The starting design was a 117-residue nanobody directed at a cytotoxin from an unclassified Candidatus Aminicenantes bacterium.

Target: MRSKEPLKLTLTERFKKSALELGPEERAKLKKQIGLLAADPRHPSLRVKKIKGTGSIFEARVDRDIRFTFEFGGRYEIILRVVGPHDPTLKKP

Starting nanobody: QVQLQESGGGLVQPGGSLRLSCAASGSTVSKALVGWYRQAPGKQREPVAISYTGFPPDYAEPVKGRFTISRDNAQNKVYLQMNSLKPEDTAVYYCWLYDDNMKYASWGQGTQVTVSS

Here is the predicted structure of the unmutated complex.
Amino acid sequence: MRSKEPLKLTLTERFKKSALELGPEERAKLKKQIGLLAADPRHPSLRVKKIKGTGSIFEARVDRDIRFTFEFGGRYEIILRVVGPHDPTLKKP
Amino acid sequence: QVQLQESGGGLVQPGGSLRLSCAASGSTVSKALVGWYRQAPGKQREPVAISYTGFPPDYAEPVKGRFTISRDNAQNKVYLQMNSLKPEDTAVYYCWLYDDNMKYASWGQGTQVTVSS
Repeated sequence: MRSKEPLKLTLTERFKKSALELGPEERAKLKKQIGLLAADPRHPSLRVKKIKGTGSIFEARVDRDIRFTFEFGGRYEIILRVVGPHDPTLKKP
Repeated sequence: QVQLQESGGGLVQPGGSLRLSCAASGSTVSKALVGWYRQAPGKQREPVAISYTGFPPDYAEPVKGRFTISRDNAQNKVYLQMNSLKPEDTAVYYCWLYDDNMKYASWGQGTQVTVSS
């Protein structure tokens, strides 16, 4: 974290709906990973990467099989877009 | 508003131990993602340890086996037990907490740890 100011997560309705389709263990891991993102987008376990072919959408890792996508809404905001299995998530980020 | 206050830092000889404490208010440690970062002079802040209920703690490689994160839910505190301290552990140590209800992380002011002869 480069700043003392808090980073706010904004969850889209698409993200909330996709998160509900995860099993309980995956949802618990997701909560851990979005908390890490709010604290430090550079944390190694997140494996943040910009998605090729998009202007500003990033992917991050929940576990081996599950990814989520996000974009920055400004200096202090992260907008969570969708979570799910790797291939479908990255095809429609 | 979540507030975090670190304590327990100080000067210690190599091989020594320190226990850092982080008191939280405005959020419940037992339901939060919590952890410790550190920042040495002239370097970027780096992760040290992460704790979340239901998961094993996660540690940065340089501190594995030497540092232990723990919680006291009754007192709403997070600890970092640091053993076998080395000069390269010298840094300001910050606790942080992510509150899943509020959807943001908060950071403490930091406590200095100096490991020197």

Structures and binding outcomes alike were computed, not measured. Residues are numbered sequentially along each chain, without an antibody numbering scheme.

The nanobody lay across the target's helical stretch from Ala28 to Ala39. Its CDR1 and CDR2 covered the side bearing Lys32 and Leu36, while CDR3 spanned the helix and a neighbouring strand containing Leu9. Framework residues Tyr37 and Gln44 hydrogen-bonded to Asp40 and Arg42 in a target loop. Each design was built on, and compared with, the best so far, called the baseline.

## Design 1: Y98W and Y104M

This variant was predicted to bind far less strongly. In CDR3, Tyr98 had rested against the target's Leu9, Gly35 and Ala38, and Tyr104 against its Pro6. No reliable pose emerged, and the loss could not be assigned to either replacement.

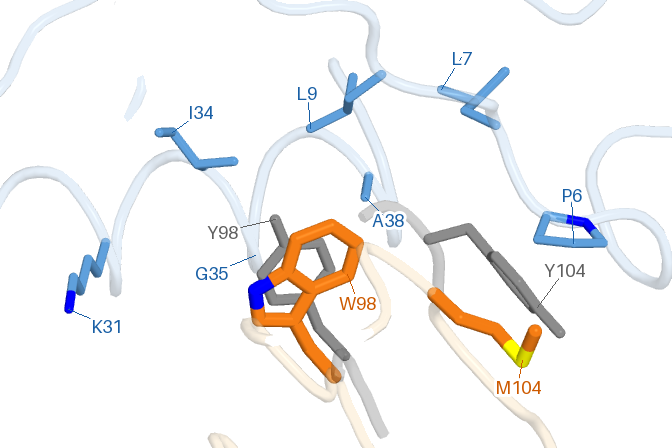
Y98W and Y104M near target Pro6, Leu9, Gly35 and Ala38, with old side chains gray, new ones orange and target residues blue. Each close-up shows one of several predicted models, with close polar atoms joined by dashes; the description keeps to bonds found in a majority of the models.

## Design 2: I50L and A105W

Predicted affinity sank far below the baseline. Ile50 of CDR2 had touched the target's Leu36 and His43, and Ala105 of CDR3 its Ala38 and Ala39. The variant could not be placed reliably. Tryptophan may have been too bulky for an alanine's space, although I50L could also have contributed.

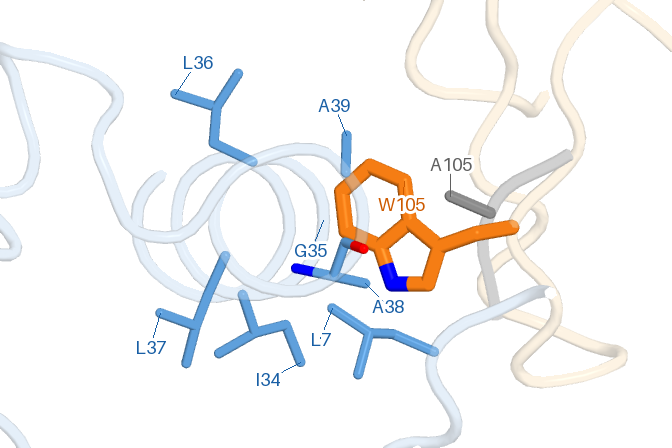
A105W, laid onto the baseline pose, near target Leu7, Ala38 and Ala39.

## Design 3: D58N and D100M

These replacements were predicted to disfavor complex formation strongly. Asp100 of CDR3 had formed a salt bridge with the target's Lys31, and Asp58 of CDR2 had grazed its Lys32. Both negative charges were removed from beside these lysines, which may explain why no dependable pose remained.

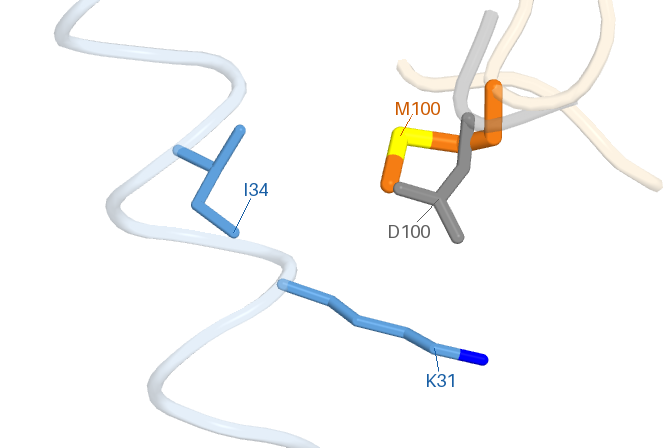
D100M near target Lys31 and Ile34.

## Design 4: Y52W and D58S

Modelled binding was judged far worse than the baseline's. Tyr52 of CDR2 had lain against the target's Lys32, the lysine that Asp58 also approached. With the pose now uncertain, the effects of a larger ring and a missing charge could not be separated.

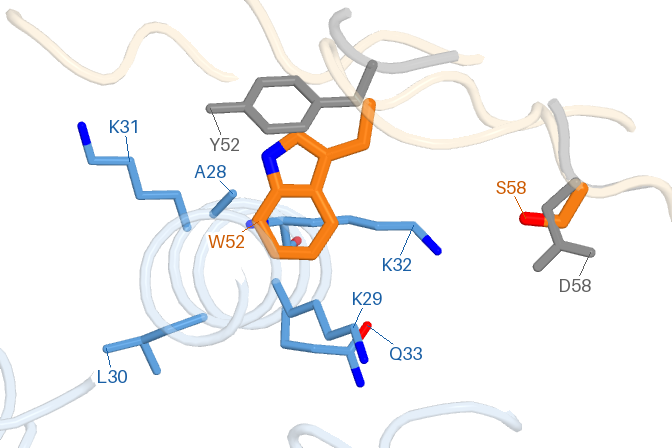
Y52W and D58S, laid onto the baseline pose, beside target residues Ala28 to Gln33.

## Design 5: D58I

The binder bearing D58I was predicted to engage the target far less tightly. This replacement alone left no reliable pose, a result that Asp58's faint contact with target Lys32 did not explain. Since every design lacking this aspartate had fared badly, its charge may have attracted the lysine-rich helix from a distance or supported the nanobody's own structure.

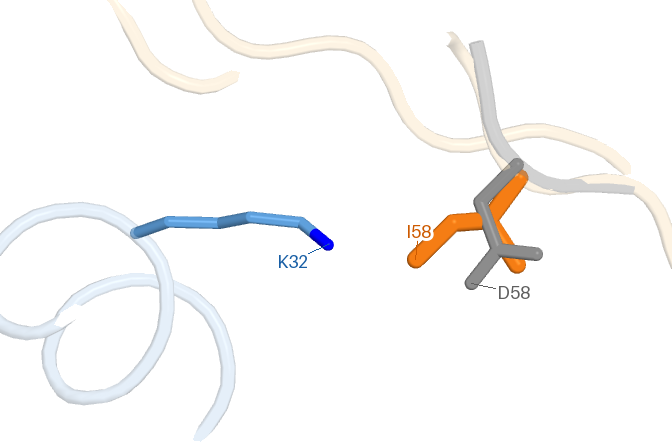
D58I, laid onto the baseline pose, near target Lys32.

## Design 6: K103W

K103W pushed predicted binding sharply downward. Lys103 of CDR3 had made a backbone hydrogen bond with the target's Leu9 and lain against Leu9 and Leu11. The variant had no convincing placement. Lysine's slender, flexible chain can cover leucines, whereas a rigid indole may have obstructed the backbone pairing.

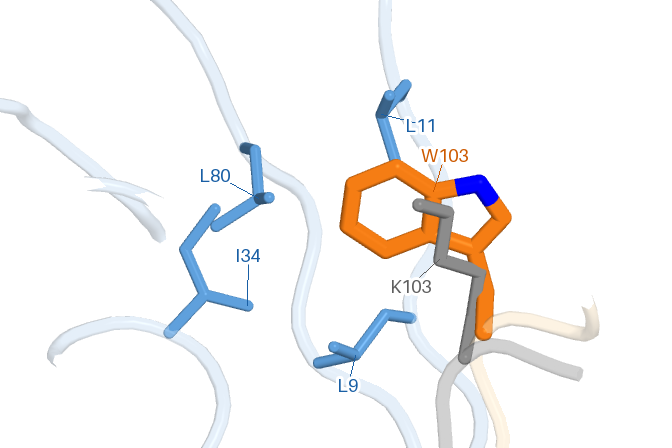
K103W near target Leu9, Leu11, Ile34 and Leu80.

## Design 7: Y98F

The Y98F variant was expected to bind far less strongly. Only a hydroxyl was removed from the ring lying on target Leu9, Gly35 and Ala38, yet the pose became unreliable. No hydrogen bond from that hydroxyl to the target had been seen, so the contacts left the loss unexplained.

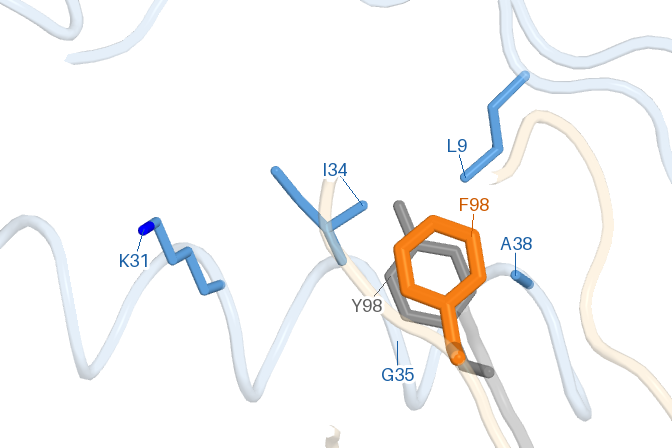
Y98F near target Leu9, Gly35 and Ala38.

## Design 8: Y98N and D100Y

Computed affinity fell far below the baseline, and no trustworthy pose was found. The binder had given up both the ring between the target's strand and helix and the salt bridge to its Lys31. Small, polar asparagine was plausibly a poor cover for that nonpolar patch, but its effect was not isolated.

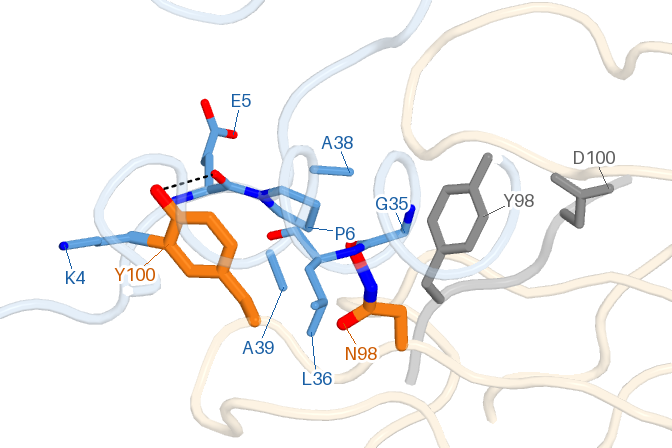
Y98N and D100Y with target Lys4 to Pro6, Gly35, Leu36, Ala38 and Ala39.

## Design 9: L33M and K103G

This pair was predicted to disfavor complex formation. In CDR1, Met33 touched the target's Lys32, Gly35 and Leu36, just as leucine had. Gly103 kept the backbone bond to target Leu9 but no longer covered Leu9 and Leu11, and the binder's Tyr37 lost its hydrogen bond to Asp40. The missing side chain at 103 seemed the likelier cause.

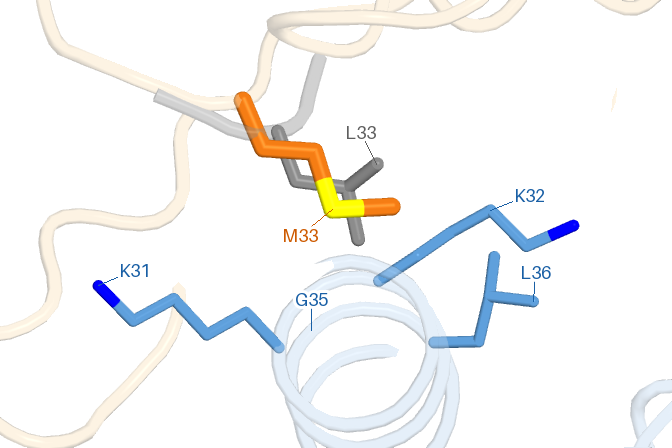
L33M near target Lys31, Lys32, Gly35 and Leu36.

## Design 10: G54D and D100H

Modelled binding was judged better, and this design became the baseline. His100 still lay against the target's Lys31 but formed no salt bridge, so that bridge was dispensable in this pairing. Asp54 of CDR2, like the glycine before it, made no steady contact. Its charge may have compensated near the target's lysines, but neither replacement was tested alone.

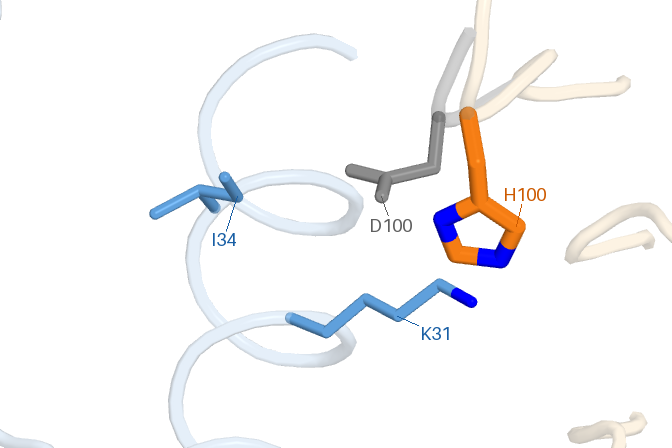
D100H near target Lys31 and Ile34.

## Design 11: I50K and Y98W

The binder bearing both was predicted to engage the target far less tightly, with no dependable pose. Lysine put a positive charge where Ile50 had met the target's nonpolar Leu36 and its His43, while tryptophan enlarged the ring over its Gly35. Either could have disrupted the fit.

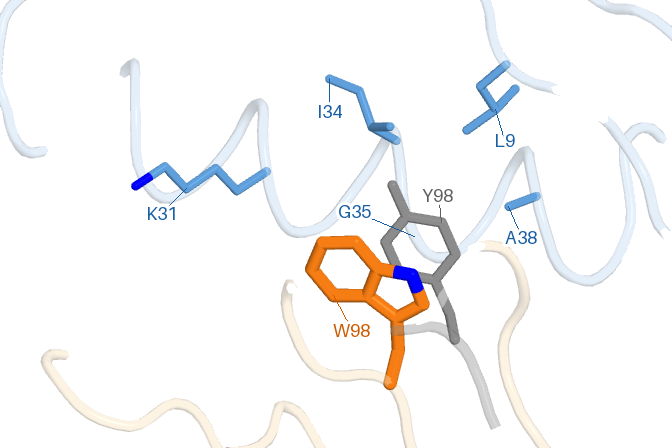
Y98W near target Leu9, Ile34, Gly35 and Ala38.

## Design 12: Y98F

On the newer baseline, Y98F pushed predicted binding downward. This time the pose held, and Phe98 touched the target's Leu9, Gly35 and Ala38 as tyrosine had. Elsewhere, the binder's Tyr37 lost its hydrogen bond to Asp40 and Ile50 left His43, although Gln44 bonded to Arg42 and Ala105 to the Leu7 backbone. The hydroxyl apparently mattered indirectly.

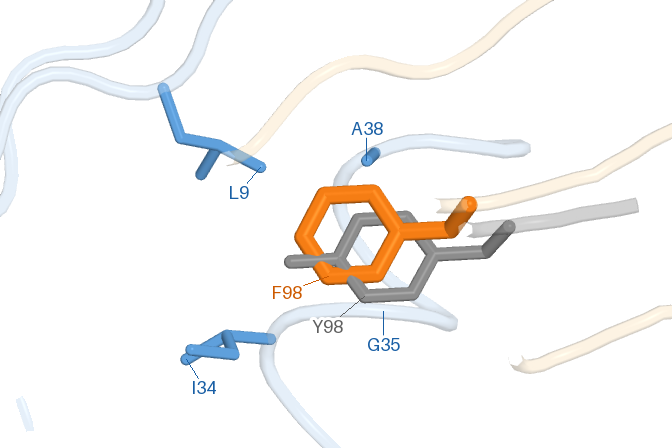
Y98F near target Leu9, Ile34, Gly35 and Ala38.

## Design 13: Y98I

The Y98I variant was predicted to bind far less strongly and could not be positioned reliably. Isoleucine is nonpolar, but short and branched. It probably could not replace a flat ring lying over the target's Gly35 and reaching across to Leu9.

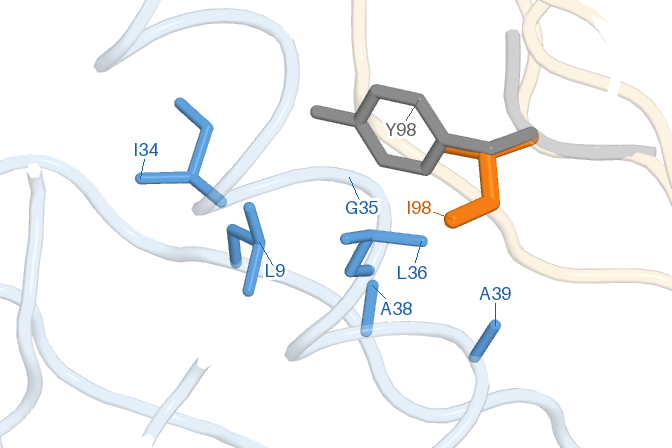
Y98I, laid onto the baseline pose, near target Leu9, Gly35 and Ala38.

## Design 14: W96F

Predicted affinity rose above the baseline, and W96F was carried forward. Trp96 of CDR3 had touched the target's Leu36 and Ala39, whereas Phe96 touched only Ala39. The binder's Gln44 regained its hydrogen bond to Arg42, while Leu33 left Lys32 and Ile50 left His43. The smaller ring may have let the surfaces settle more comfortably, though the contacts alone did not establish why.

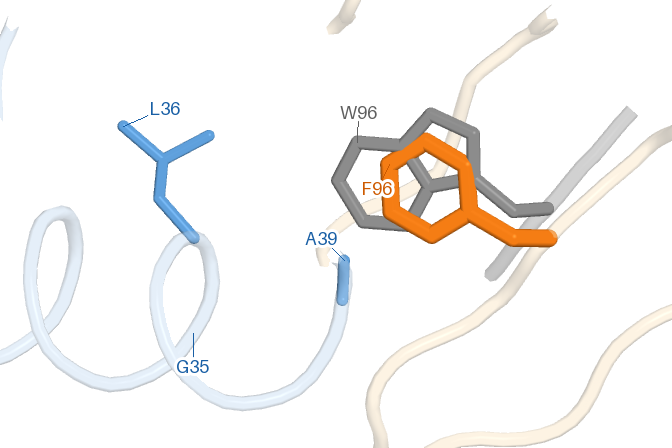
W96F near target Gly35, Leu36 and Ala39.

## Design 15: A105P

A105P was predicted to disfavor complex formation strongly. In this baseline, Ala105 touched the target's Ala38 and made a backbone hydrogen bond with its Leu7. Proline lacks an amide hydrogen and constrains the backbone, so it may have broken the pairing with the strand. No reliable pose remained.

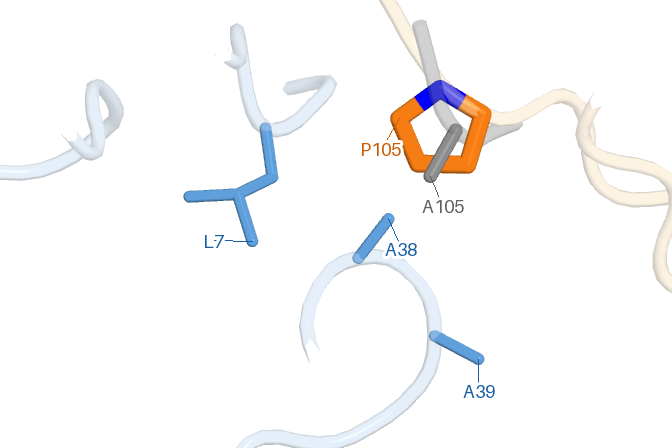
A105P near target Leu7, Ala38 and Ala39.

## Design 16: I50V and Y98W

Computed binding was judged worse than the baseline's. Val50 kept the contact with target Leu36, while Trp98 kept Leu9 and Gly35 but exchanged Ala38 for Ile34. The binder's Lys103 left Leu11 and approached the target's like-charged Lys8. The larger ring may have displaced CDR3, although I50V could have shared the blame.

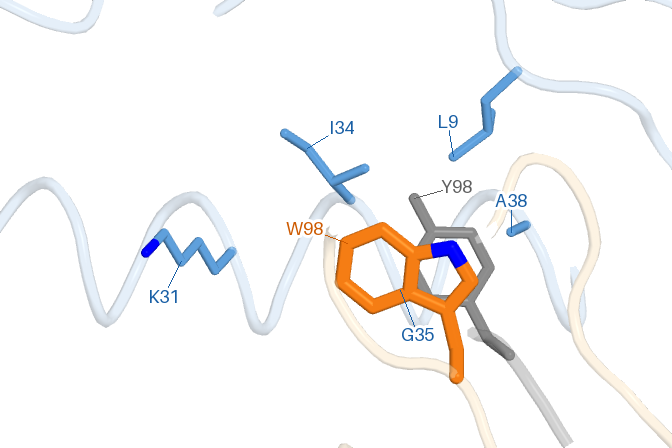
Y98W near target Leu9, Ile34, Gly35 and Ala38.

## Design 17: L33D

The binder bearing L33D was predicted to engage the target far less tightly, and its pose was unresolved. Leu33 had covered the target's Gly35 and Leu36. Burying a carboxylate against that nonpolar surface would cost water contacts, which the nearby lysines apparently could not offset.

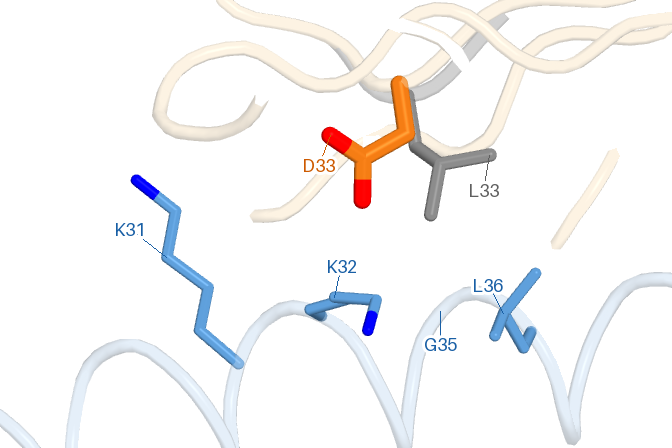
L33D, laid onto the baseline pose, near target Lys31, Lys32, Gly35 and Leu36.

## Design 18: Y104L

Y104L pushed predicted binding upward and entered the baseline. Leu104 touched the target's Pro6 and Lys8, exactly as tyrosine had, so the contacts did not explain the gain. A compact aliphatic group may simply have fitted better against the proline ring and the lysine's hydrocarbon stem.

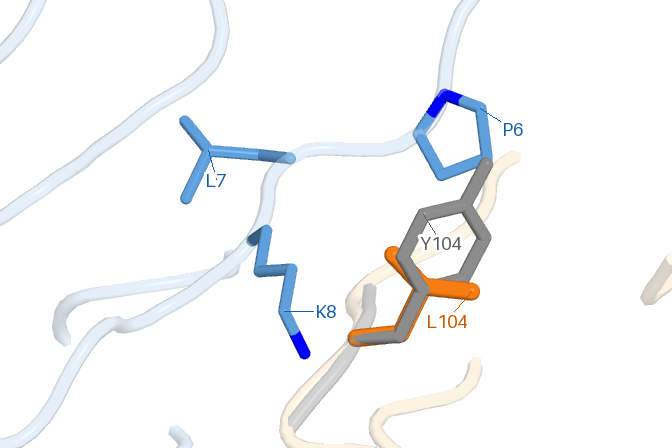
Y104L near target Pro6, Leu7 and Lys8.

## Design 19: L33M and P57T

This variant was predicted to bind more strongly, and both replacements were kept. Leu33 had by then touched only the target's Gly35, whereas flexible Met33 also reached Lys32 and Leu36. Position 57 in CDR2 made no steady contact before or after. The wider coverage offered a plausible explanation, but removing proline could also have helped the loop.

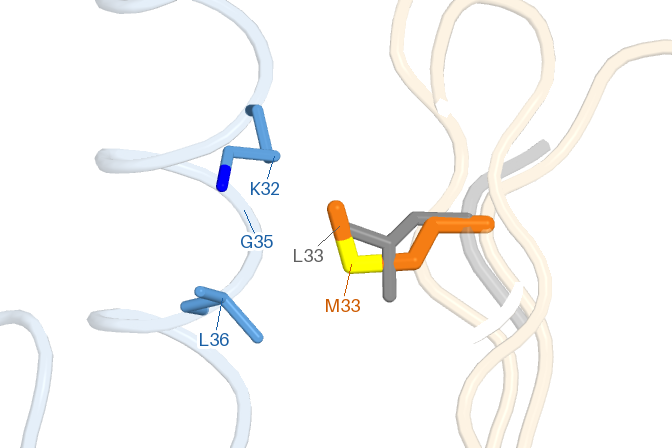
L33M near target Lys32, Gly35 and Leu36.

## The resulting binder

Design 19 was the best overall, carrying L33M, G54D, P57T, W96F, D100H and Y104L. Its predicted binding was far better than the starting design's, and its interface was modelled with confidence. In this complex, the binder's Asp54 formed a salt bridge with target Lys31.

Final nanobody: QVQLQESGGGLVQPGGSLRLSCAASGSTVSKAMVGWYRQAPGKQREPVAISYTDFPTDYAEPVKGRFTISRDNAQNKVYLQMNSLKPEDTAVYYCFLYDHNMKLASWGQGTQVTVSS

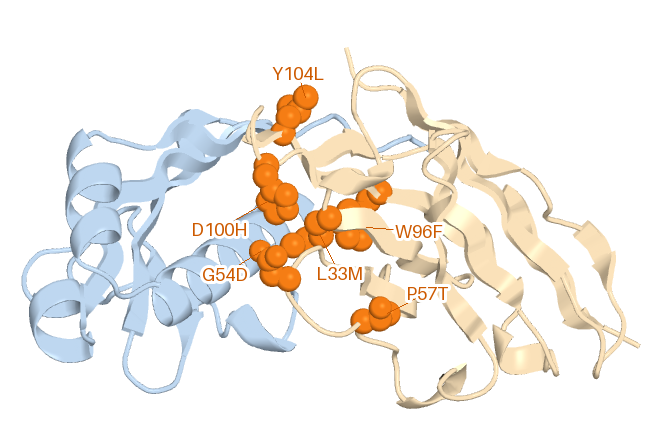
The final complex, with the target pale blue, the binder pale orange and side chains differing from the start as orange spheres.

The predictions favored a binder that covered the target's helix with well-fitted, largely nonpolar side chains: methionine at 33 and isoleucine at 50 on Leu36, phenylalanine at 96 on Ala39, and tyrosine at 98 across Leu9, Gly35 and Ala38. Along the target's strand, they favored backbone pairing through Lys103 and Ala105, with the lysine covering Leu9 and Leu11 and a leucine at 104 against Pro6 and Lys8.

Around the target's Lys31 and Lys32, the preferred binder kept Tyr52, Phe55 and Asp58, and combined Asp54 with His100. Its framework Tyr37 and Gln44 supplied hydrogen bonds to the target's Asp40 and Arg42. The changes to avoid, by these predictions, were replacing Tyr98 or Asp58, placing aspartate at 33, putting tryptophan at 103 and introducing proline at 105.